# Stepwise substitutions in a nanobody against an HTH domain protein

The target was a DNA binding HTH domain-containing protein from unclassified Acidobacteriota, possibly a single domain of it.

Target sequence: MSAKPEVAVTVRQSADAAAAMVSVPVSGVDLEAVERALIVFALDTTGGNRTRAAKLLRLTRSALLYRLQKYGLTVKQGSS

Starting nanobody, numbered sequentially along the chain: QVQLVESGGGLVQAGGSLRLSCAVSGRTSSVNNMGWFRQAPGKEREFVATITRSGSVSLYADSVKGRFTISRDTAKNMVFLQMNSLKIEDTALYYCAVIGYGIPTYSFSPSAVDYWGQGTQVTVSS

Here is the predicted structure of the unmutated complex.
């Protein structure tokens, strides 16, 4: 059927918003799934501001834009 | 602690369009990311689309990219799925889902879903 993994990569923001936690399956992880989750987290945290999200990720803006296209992420709002 | 009610399903010809709606009620202040999943006859439930709480980021299954658009109106506690260029393969029961209730979670697998709606049927005919 649809062969989605039973255990998935998660990124959780702590209740006090001081940290984020990444949980990965001990059985193995798709490294691109981890990167995608962190990109989504950074963009959501910055309200879709690509420049600020790139800074949070220690990426150039162009490196972030490349990854958005690679992962098929649609970003609304934010000054590109 | 929340309830999800889908609407807008129905019968439509291939190439047509439908717009699904999901109304969220209950303790909505703890609702974070949301999404749509679907289950075709004889198949397992599969991911269709997700949208973050802010609405700023969306992700789509490859099979629906370019045809479907997820959106939300958090003030009205609504989530939508605009489905264009429908194919027979899109026939399924479509479920609204809450992902990461309480604490924001940025995982888009079914195992991250905390609440499911009852589903709305979409049937695409040739």
């Amino acid at each position: 059927m649809s062969a989605k993994p039973e255990v998935a990569v998660t990124v959780r923001q702590s209740a006090d918003a001081a940290a984020a936690m990444v949980s990965v399956p001990v059985s193995g992880v798709d490294l691109e799934a981890v990167e995608r989750a962190l990109i989504v987290f950074a963009l959501d945290t910055t309200g879709g501001n690509r420049t600020r999200a790139a800074k949070l990720l220690r990426l150039t803006r162009s490196a972030l834009l490349y990854r958005l296209q690679k992962y098929g992420l649609t970003v609304k709002q934010g000054s590109s | 602690q929340v309830q999800l009610v889908e609407s807008g399903g129905g019968l439509v010809q291939a190439g047509g369009s439908l717009r699904l709606s999901c109304a969220v009620s209950g303790r909505t202040s703890s609702v974070n990311n949301m999404g749509w999943f679907r289950q075709a006859p004889g198949k397992e439930r599969e991911f269709v689309a997700t949208i973050t709480r802010s609405g700023s980021v969306s992700l789509y299954a490859d099979s629906v990219k370019g045809r479907f658009t997820i959106s939300r109106d958090t003030a009205k506690n609504m989530v939508f799925l605009q489905m264009n260029s429908l194919k027979i393969e899109d026939t399924a029961l479509y479920y609204c889902a809450v992902i990461g209730y309480g604490i924001p979670t940025y995982s888009f697998s079914p195992s991250a879903v905390d609440y499911w709606g009852q589903g709305t049927q979409v049937t695409v005919s040739s």

All structures and binding effects described here came from computation, not measurement.

## 1. p.Pro110Ala

The binder's Pro110, in CDR3, only grazed target Lys4. Swapped into the starting design, p.Pro110Ala boosted predicted binding, and the variant became the reference for further comparisons.

Ala110 had no lasting contact, but binder Ile103, Thr105 and Phe108 gained contacts with target Gln13, Arg12 and Arg36, respectively. Binder Thr52 and Ser54 lost hydrogen bonds to target Asp44. Removing proline's rigid ring may have let CDR3 settle better.

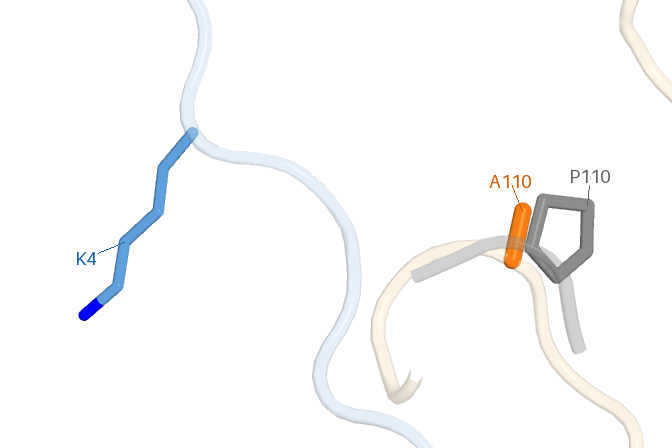
p.Pro110Ala near target Lys4, with the old side chain gray, the new one orange and target residues blue. Dashes in these pictures mark polar contacts in a single prediction; the text goes by what most predictions agree on, which may be fewer bonds.

## 2. p.Ser109Arg

Binder Ser109, in CDR3, rested against target Ala8. By the model's reckoning, p.Ser109Arg made a weaker binder than the reference.

Arg109 found no steady partner, and the pose shifted. The binder regained hydrogen bonds to target Asp44 but lost contacts with Gln13 and Leu73. Arginine was probably too long here.

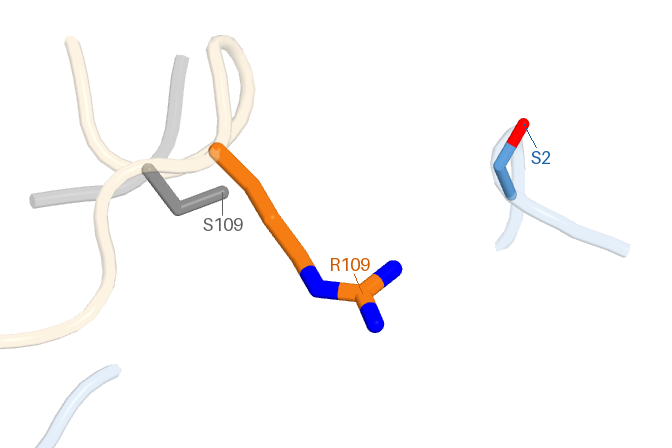
p.Ser109Arg near target Ser2, with the old binder overlaid on the new pose.

## 3. p.Val57Leu

In CDR2, binder Val57 packed against Val40 and Leu43 on a target helix. With p.Val57Leu, the modelled complex seemed more loosely bound.

Leu57 kept both partners and added target Val75, so the contacts did not explain the decline. Valine's compact, β-branched shape may have suited the site better.

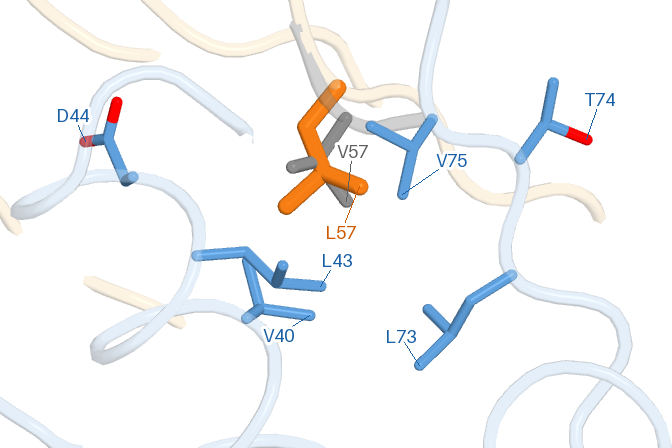
p.Val57Leu among target Val40, Leu43 and Val75.

## 4. p.Tyr101Ile

Binder Tyr101, in CDR3, had no persistent target contact. If p.Tyr101Ile went ahead, the reference was expected to be roughly matched as a binder, and it was left unchanged.

Ile101 also stayed clear of the target, which probably explained the indifference.

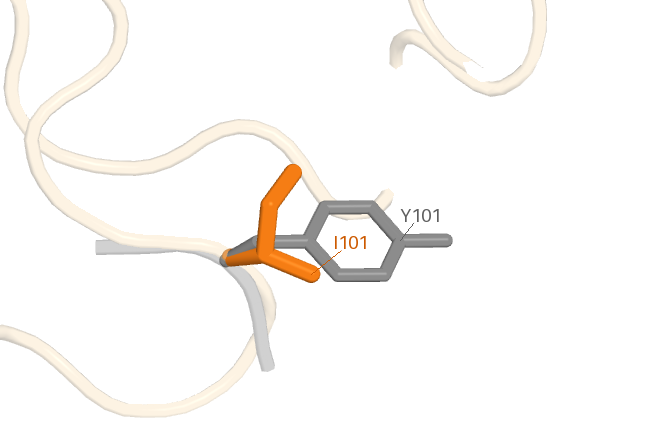
p.Tyr101Ile, with no target residue close enough to draw.

## 5. p.Leu59Tyr

Binder Leu59, in CDR2, lay against target Leu73. Introduced into the reference, p.Leu59Tyr impaired predicted binding.

Tyr59 touched target Gly72 and Leu73, but the pose moved. CDR2 gained hydrogen bonds to target Asp44, while CDR3 lost those to Arg12 and Gln13. Accommodating the ring may have pulled the distant loop out of place.

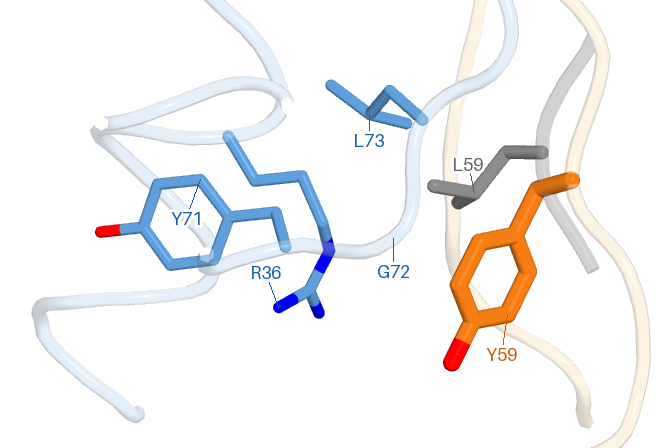
p.Leu59Tyr beside target Arg36, Gly72 and Leu73.

## 6. p.Asn33Arg

Binder Asn33, in CDR1, brushed target Asp44. The model rated p.Asn33Arg a weaker binder than the reference.

Arg33 formed no salt bridge with that aspartate and merely skimmed target Val40. A nearby opposite charge was apparently not enough without suitable geometry.

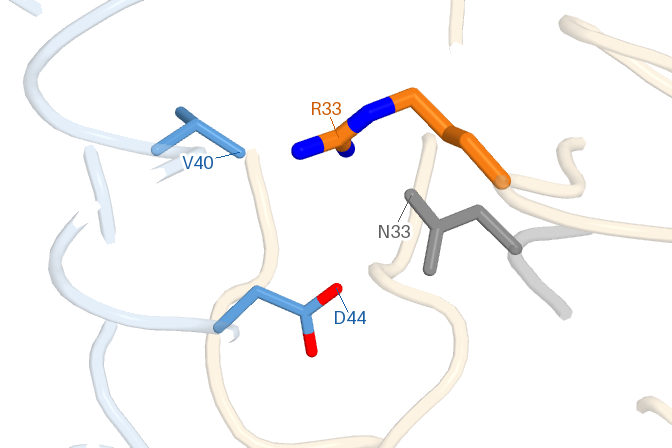
p.Asn33Arg near target Val40 and Asp44.

## 7. p.Ser56Arg

Binder Ser56, in CDR2, shared a backbone hydrogen bond with target Lys76. With p.Ser56Arg, the predicted complex seemed more tightly bound, and this variant became the reference.

Arg56 preserved that bond and packed against target Gly47, while binder Tyr106 gained contact with target Ala37. Glycine, lacking a side chain, plausibly left room for arginine's long stem to lie against the backbone.

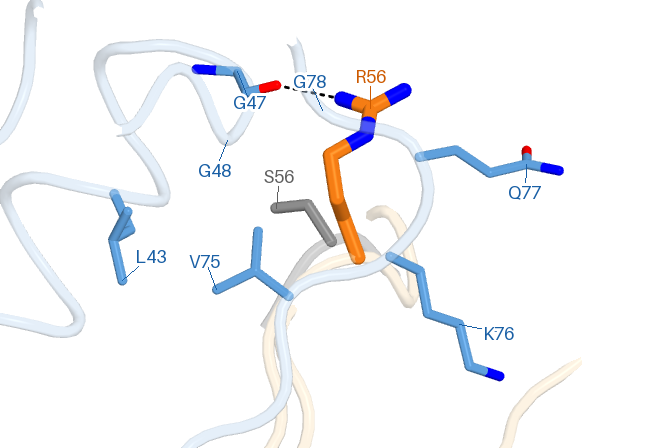
p.Ser56Arg near target Gly47 and Lys76.

## 8. p.Thr105Trp

Binder Thr105, in CDR3, packed against Thr10 on a target strand. Were p.Thr105Trp adopted, the reference would remain by far the better predicted binder.

The variant could not be placed reliably on the target. The bulky indole probably did not fit where threonine had lain along the strand.

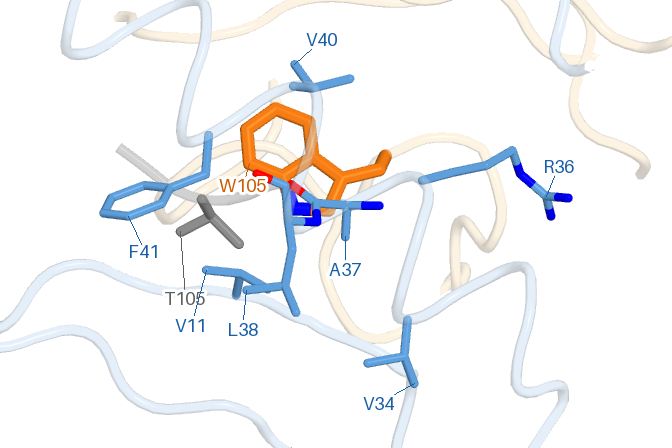
p.Thr105Trp overlaid on the earlier pose, near target Val11, Ala37 and Phe41.

## 9. p.Val57Leu

Binder Val57 still touched target Val40 and Leu43, now with Arg56 as its neighbour. Swapped into this reference, p.Val57Leu again weakened predicted binding.

Leu57 contacted target Leu43, Asp44 and Val75 but left Val40, and binder Ser111 lost its hydrogen bond to target Glu6. A decline in both backgrounds suggested that leucine's shape fitted less well.

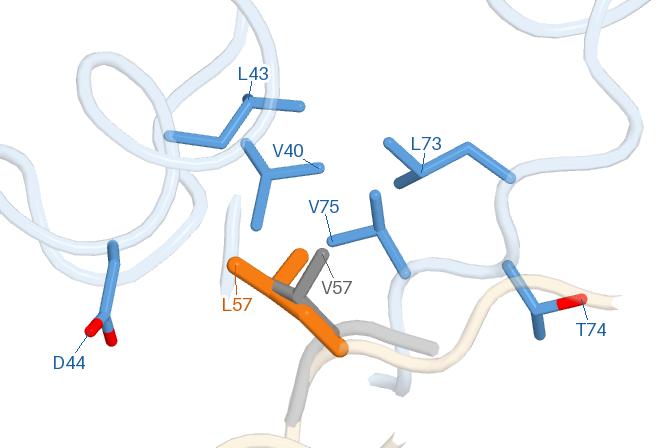
p.Val57Leu among target Leu43, Asp44 and Val75.

## 10. p.Thr52Gln

Binder Thr52, in CDR2, sat against target Asp44. By the model's estimate, p.Thr52Gln bound far more weakly than the reference.

Gln52 reached target Val40 as well as Asp44, while binder Tyr106 lost contact with target Ala37. The longer side chain may have crowded the helix face that Tyr106 used.

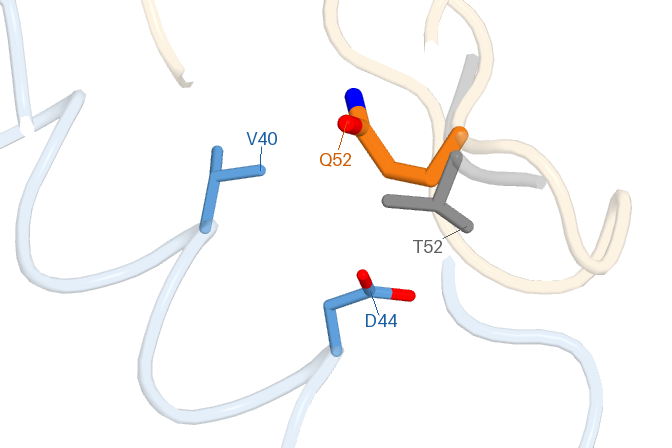
p.Thr52Gln against target Val40 and Asp44.

## 11. p.Gly55Thr

Binder Gly55, in CDR2, lightly touched target Lys76. With p.Gly55Thr, the computed complex seemed much more loosely bound.

Thr55 packed against target Asp44 and Gly47, and both it and binder Thr52 hydrogen-bonded to Asp44. These gains did not account for the result. Perhaps the loop needed a backbone conformation that glycine adopts easily and threonine resists.

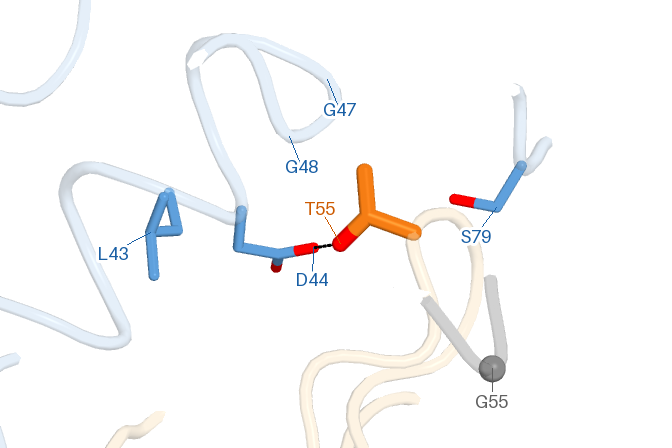
p.Gly55Thr near target Asp44 and Gly47, with the old binder overlaid on the new pose.

## 12. p.Ala112Tyr

Binder Ala112, in CDR3, had slight contact with target Ala8 and Thr10. If p.Ala112Tyr went ahead, the reference was predicted to be much the better binder.

No dependable pose emerged. The gap that held a methyl group was probably too narrow for an aromatic ring.

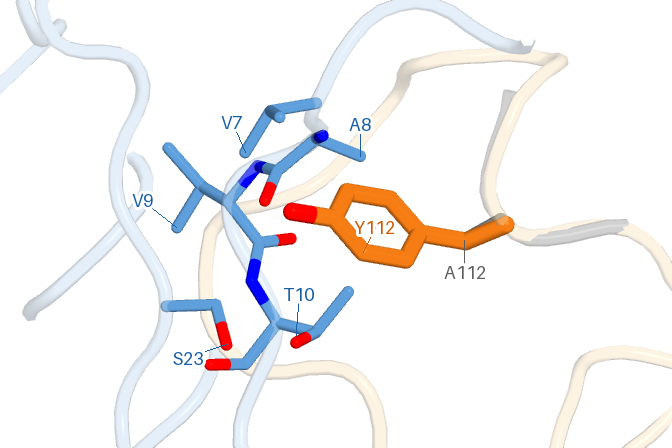
p.Ala112Tyr overlaid on the earlier pose, near target Ala8 and Thr10.

## 13. p.Tyr106Leu

Binder Tyr106, in CDR3, packed against target Val11, Ala37, Val40, Phe41 and Asp44, and hydrogen-bonded to Asp44 and the Val11 backbone. Placed in the reference, p.Tyr106Leu severely impaired predicted binding.

The model found no convincing arrangement for the complex. Leucine kept a hydrophobic character but lacked the ring and hydroxyl that probably let tyrosine bridge the target's strand and helix.

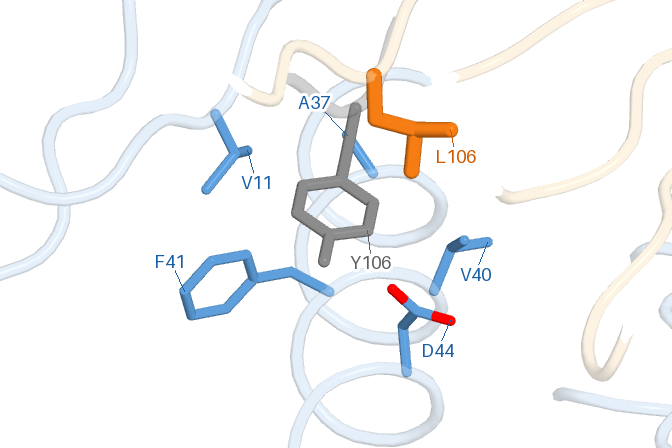
p.Tyr106Leu among target Val11, Phe41 and Asp44.

## 14. p.Phe108Ile

Binder Phe108, in CDR3, leaned on Arg36 and Ala37 of the target helix. By the model's reckoning, p.Phe108Ile made a far weaker binder than the reference.

Its placement on the target was uncertain. Branched isoleucine presumably could not replace the broad, flat surface of the ring.

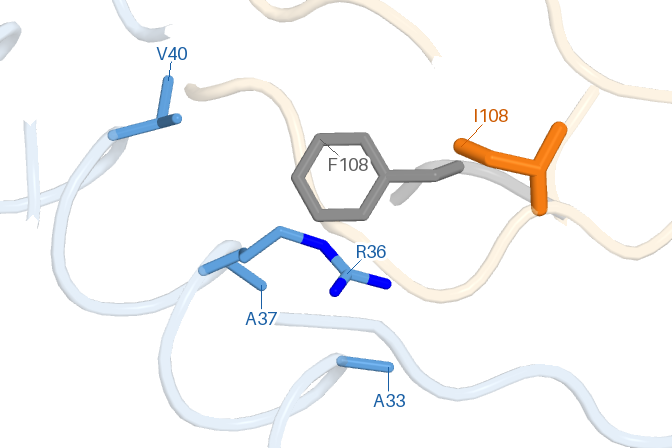
p.Phe108Ile overlaid on the earlier pose, near target Arg36 and Ala37.

## 15. p.Ser111Asp

Binder Ser111, in CDR3, touched target Glu6 and hydrogen-bonded to its backbone. With p.Ser111Asp, the modelled complex seemed about as tightly bound, and the reference stayed.

Asp111 gave up those contacts and only grazed target Ala8, suggesting that serine's hydrogen bond contributed little.

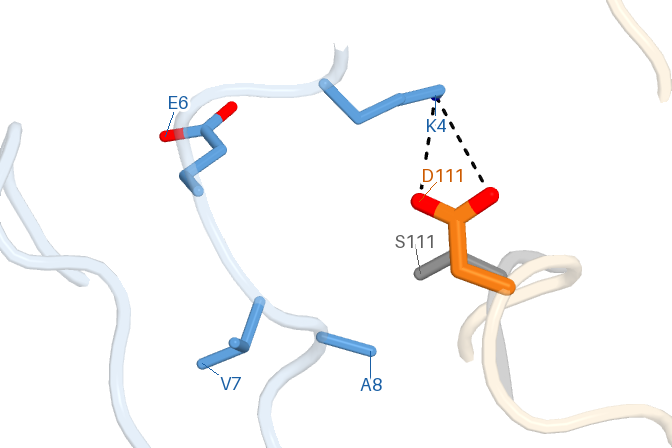
p.Ser111Asp near target Glu6 and Ala8.

## 16. p.Tyr106Asn

Binder Tyr106 spanned target Val11 and the helix face from Ala37 to Asp44. Should p.Tyr106Asn go ahead, the reference was expected to remain far stronger.

Again there was no trustworthy pose. Neither polar asparagine nor hydrophobic leucine had stood in for tyrosine, so the site probably needed its combination of reach, aromatic packing and hydrogen bonding.

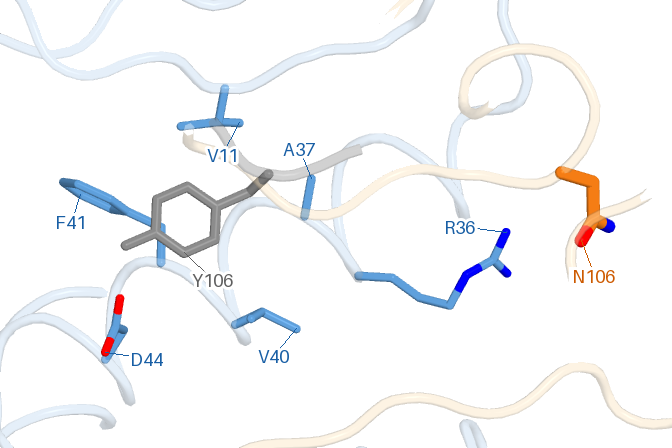
p.Tyr106Asn overlaid on the earlier pose, near target Val11, Phe41 and Asp44.

## 17. p.Pro104Arg

Binder Pro104, in CDR3, made a backbone hydrogen bond with target Gln13. Swapped into the reference, p.Pro104Arg strengthened predicted binding and was carried forward.

Arg104 retained that bond. Neighbouring Ile103 gained packing against target Arg12 and Ser14, although binder Tyr106 lost target Ala37. With no new contact from arginine itself, the benefit may have come from freeing the backbone of proline's constraint.

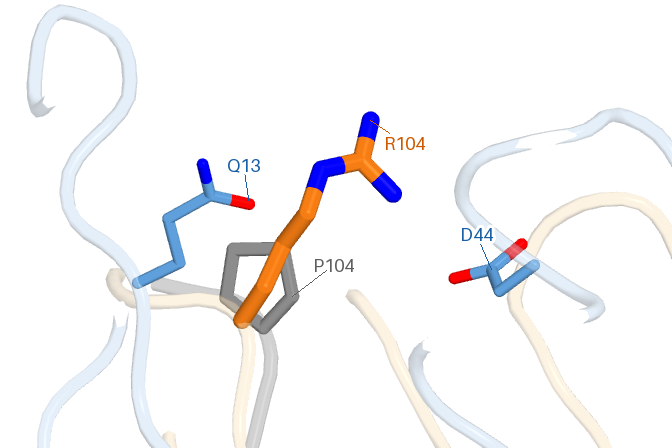
p.Pro104Arg near target Gln13 and Asp44.

## 18. p.Ser111Trp

Binder Ser111 still hydrogen-bonded to the backbone of target Glu6. The model judged p.Ser111Trp about as good a binder as the reference, which was retained.

Trp111 traded that bond for packing against target Lys4 and Val7. Tolerance of both aspartate and tryptophan suggested a forgiving position at the interface's edge.

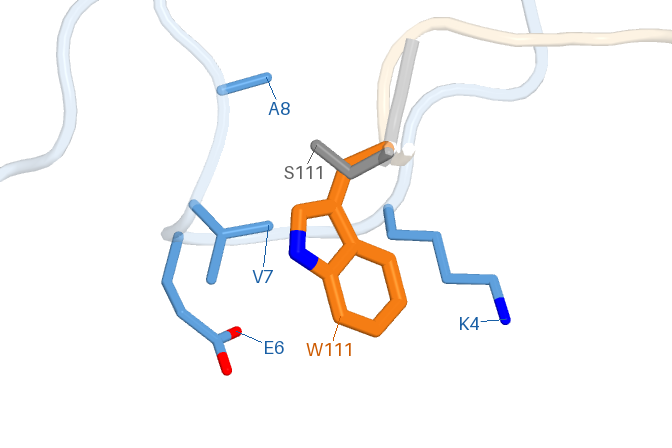
p.Ser111Trp near target Lys4, Glu6 and Val7.

## The resulting design

The best design combined p.Pro110Ala, p.Ser56Arg and p.Pro104Arg. It was predicted to bind far better than the starting nanobody, with a confidently modelled interface.

Final sequence: QVQLVESGGGLVQAGGSLRLSCAVSGRTSSVNNMGWFRQAPGKEREFVATITRSGRVSLYADSVKGRFTISRDTAKNMVFLQMNSLKIEDTALYYCAVIGYGIRTYSFSASAVDYWGQGTQVTVSS

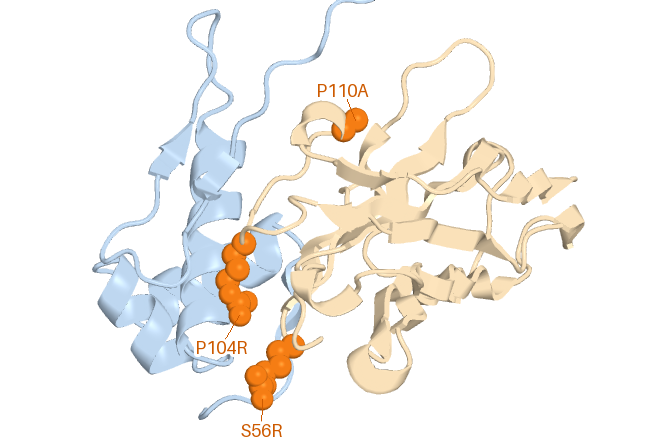
The final complex, with the target pale blue, the binder pale orange and the substituted side chains as orange spheres.

## What this target wanted from a binder

The predictions favored a CDR3 running along target Val9 to Gln13, held by hydrogen bonds to the target backbone from binder Arg104, Tyr106 and Ser107. They also favored aromatic rings against the helix: binder Tyr106 at target Val40, Phe41 and Asp44, and binder Phe108 at target Arg36, Ala37 and Val40. Alanine at binder position 110 and arginine at 104 were preferred to proline.

On the other side, binder Arg56, Ser58 and framework Tyr60 paired through their backbones with target Lys76, Thr74 and Gly72. The model preferred arginine over serine against target Gly47, valine against Leu43 and leucine against Leu73.

The substitutions to avoid were those that removed either aromatic anchor or enlarged binder Asn33, Thr52, Gly55, Val57, Leu59, Thr105, Ser109 or Ala112, although only one replacement was tested at each of those enlarged sites. Binder positions 101 and 111 tolerated the changes tried. Extra hydrogen bonds to target Asp44 never accompanied a predicted gain, and the model appeared to value a well-seated fit above added contacts.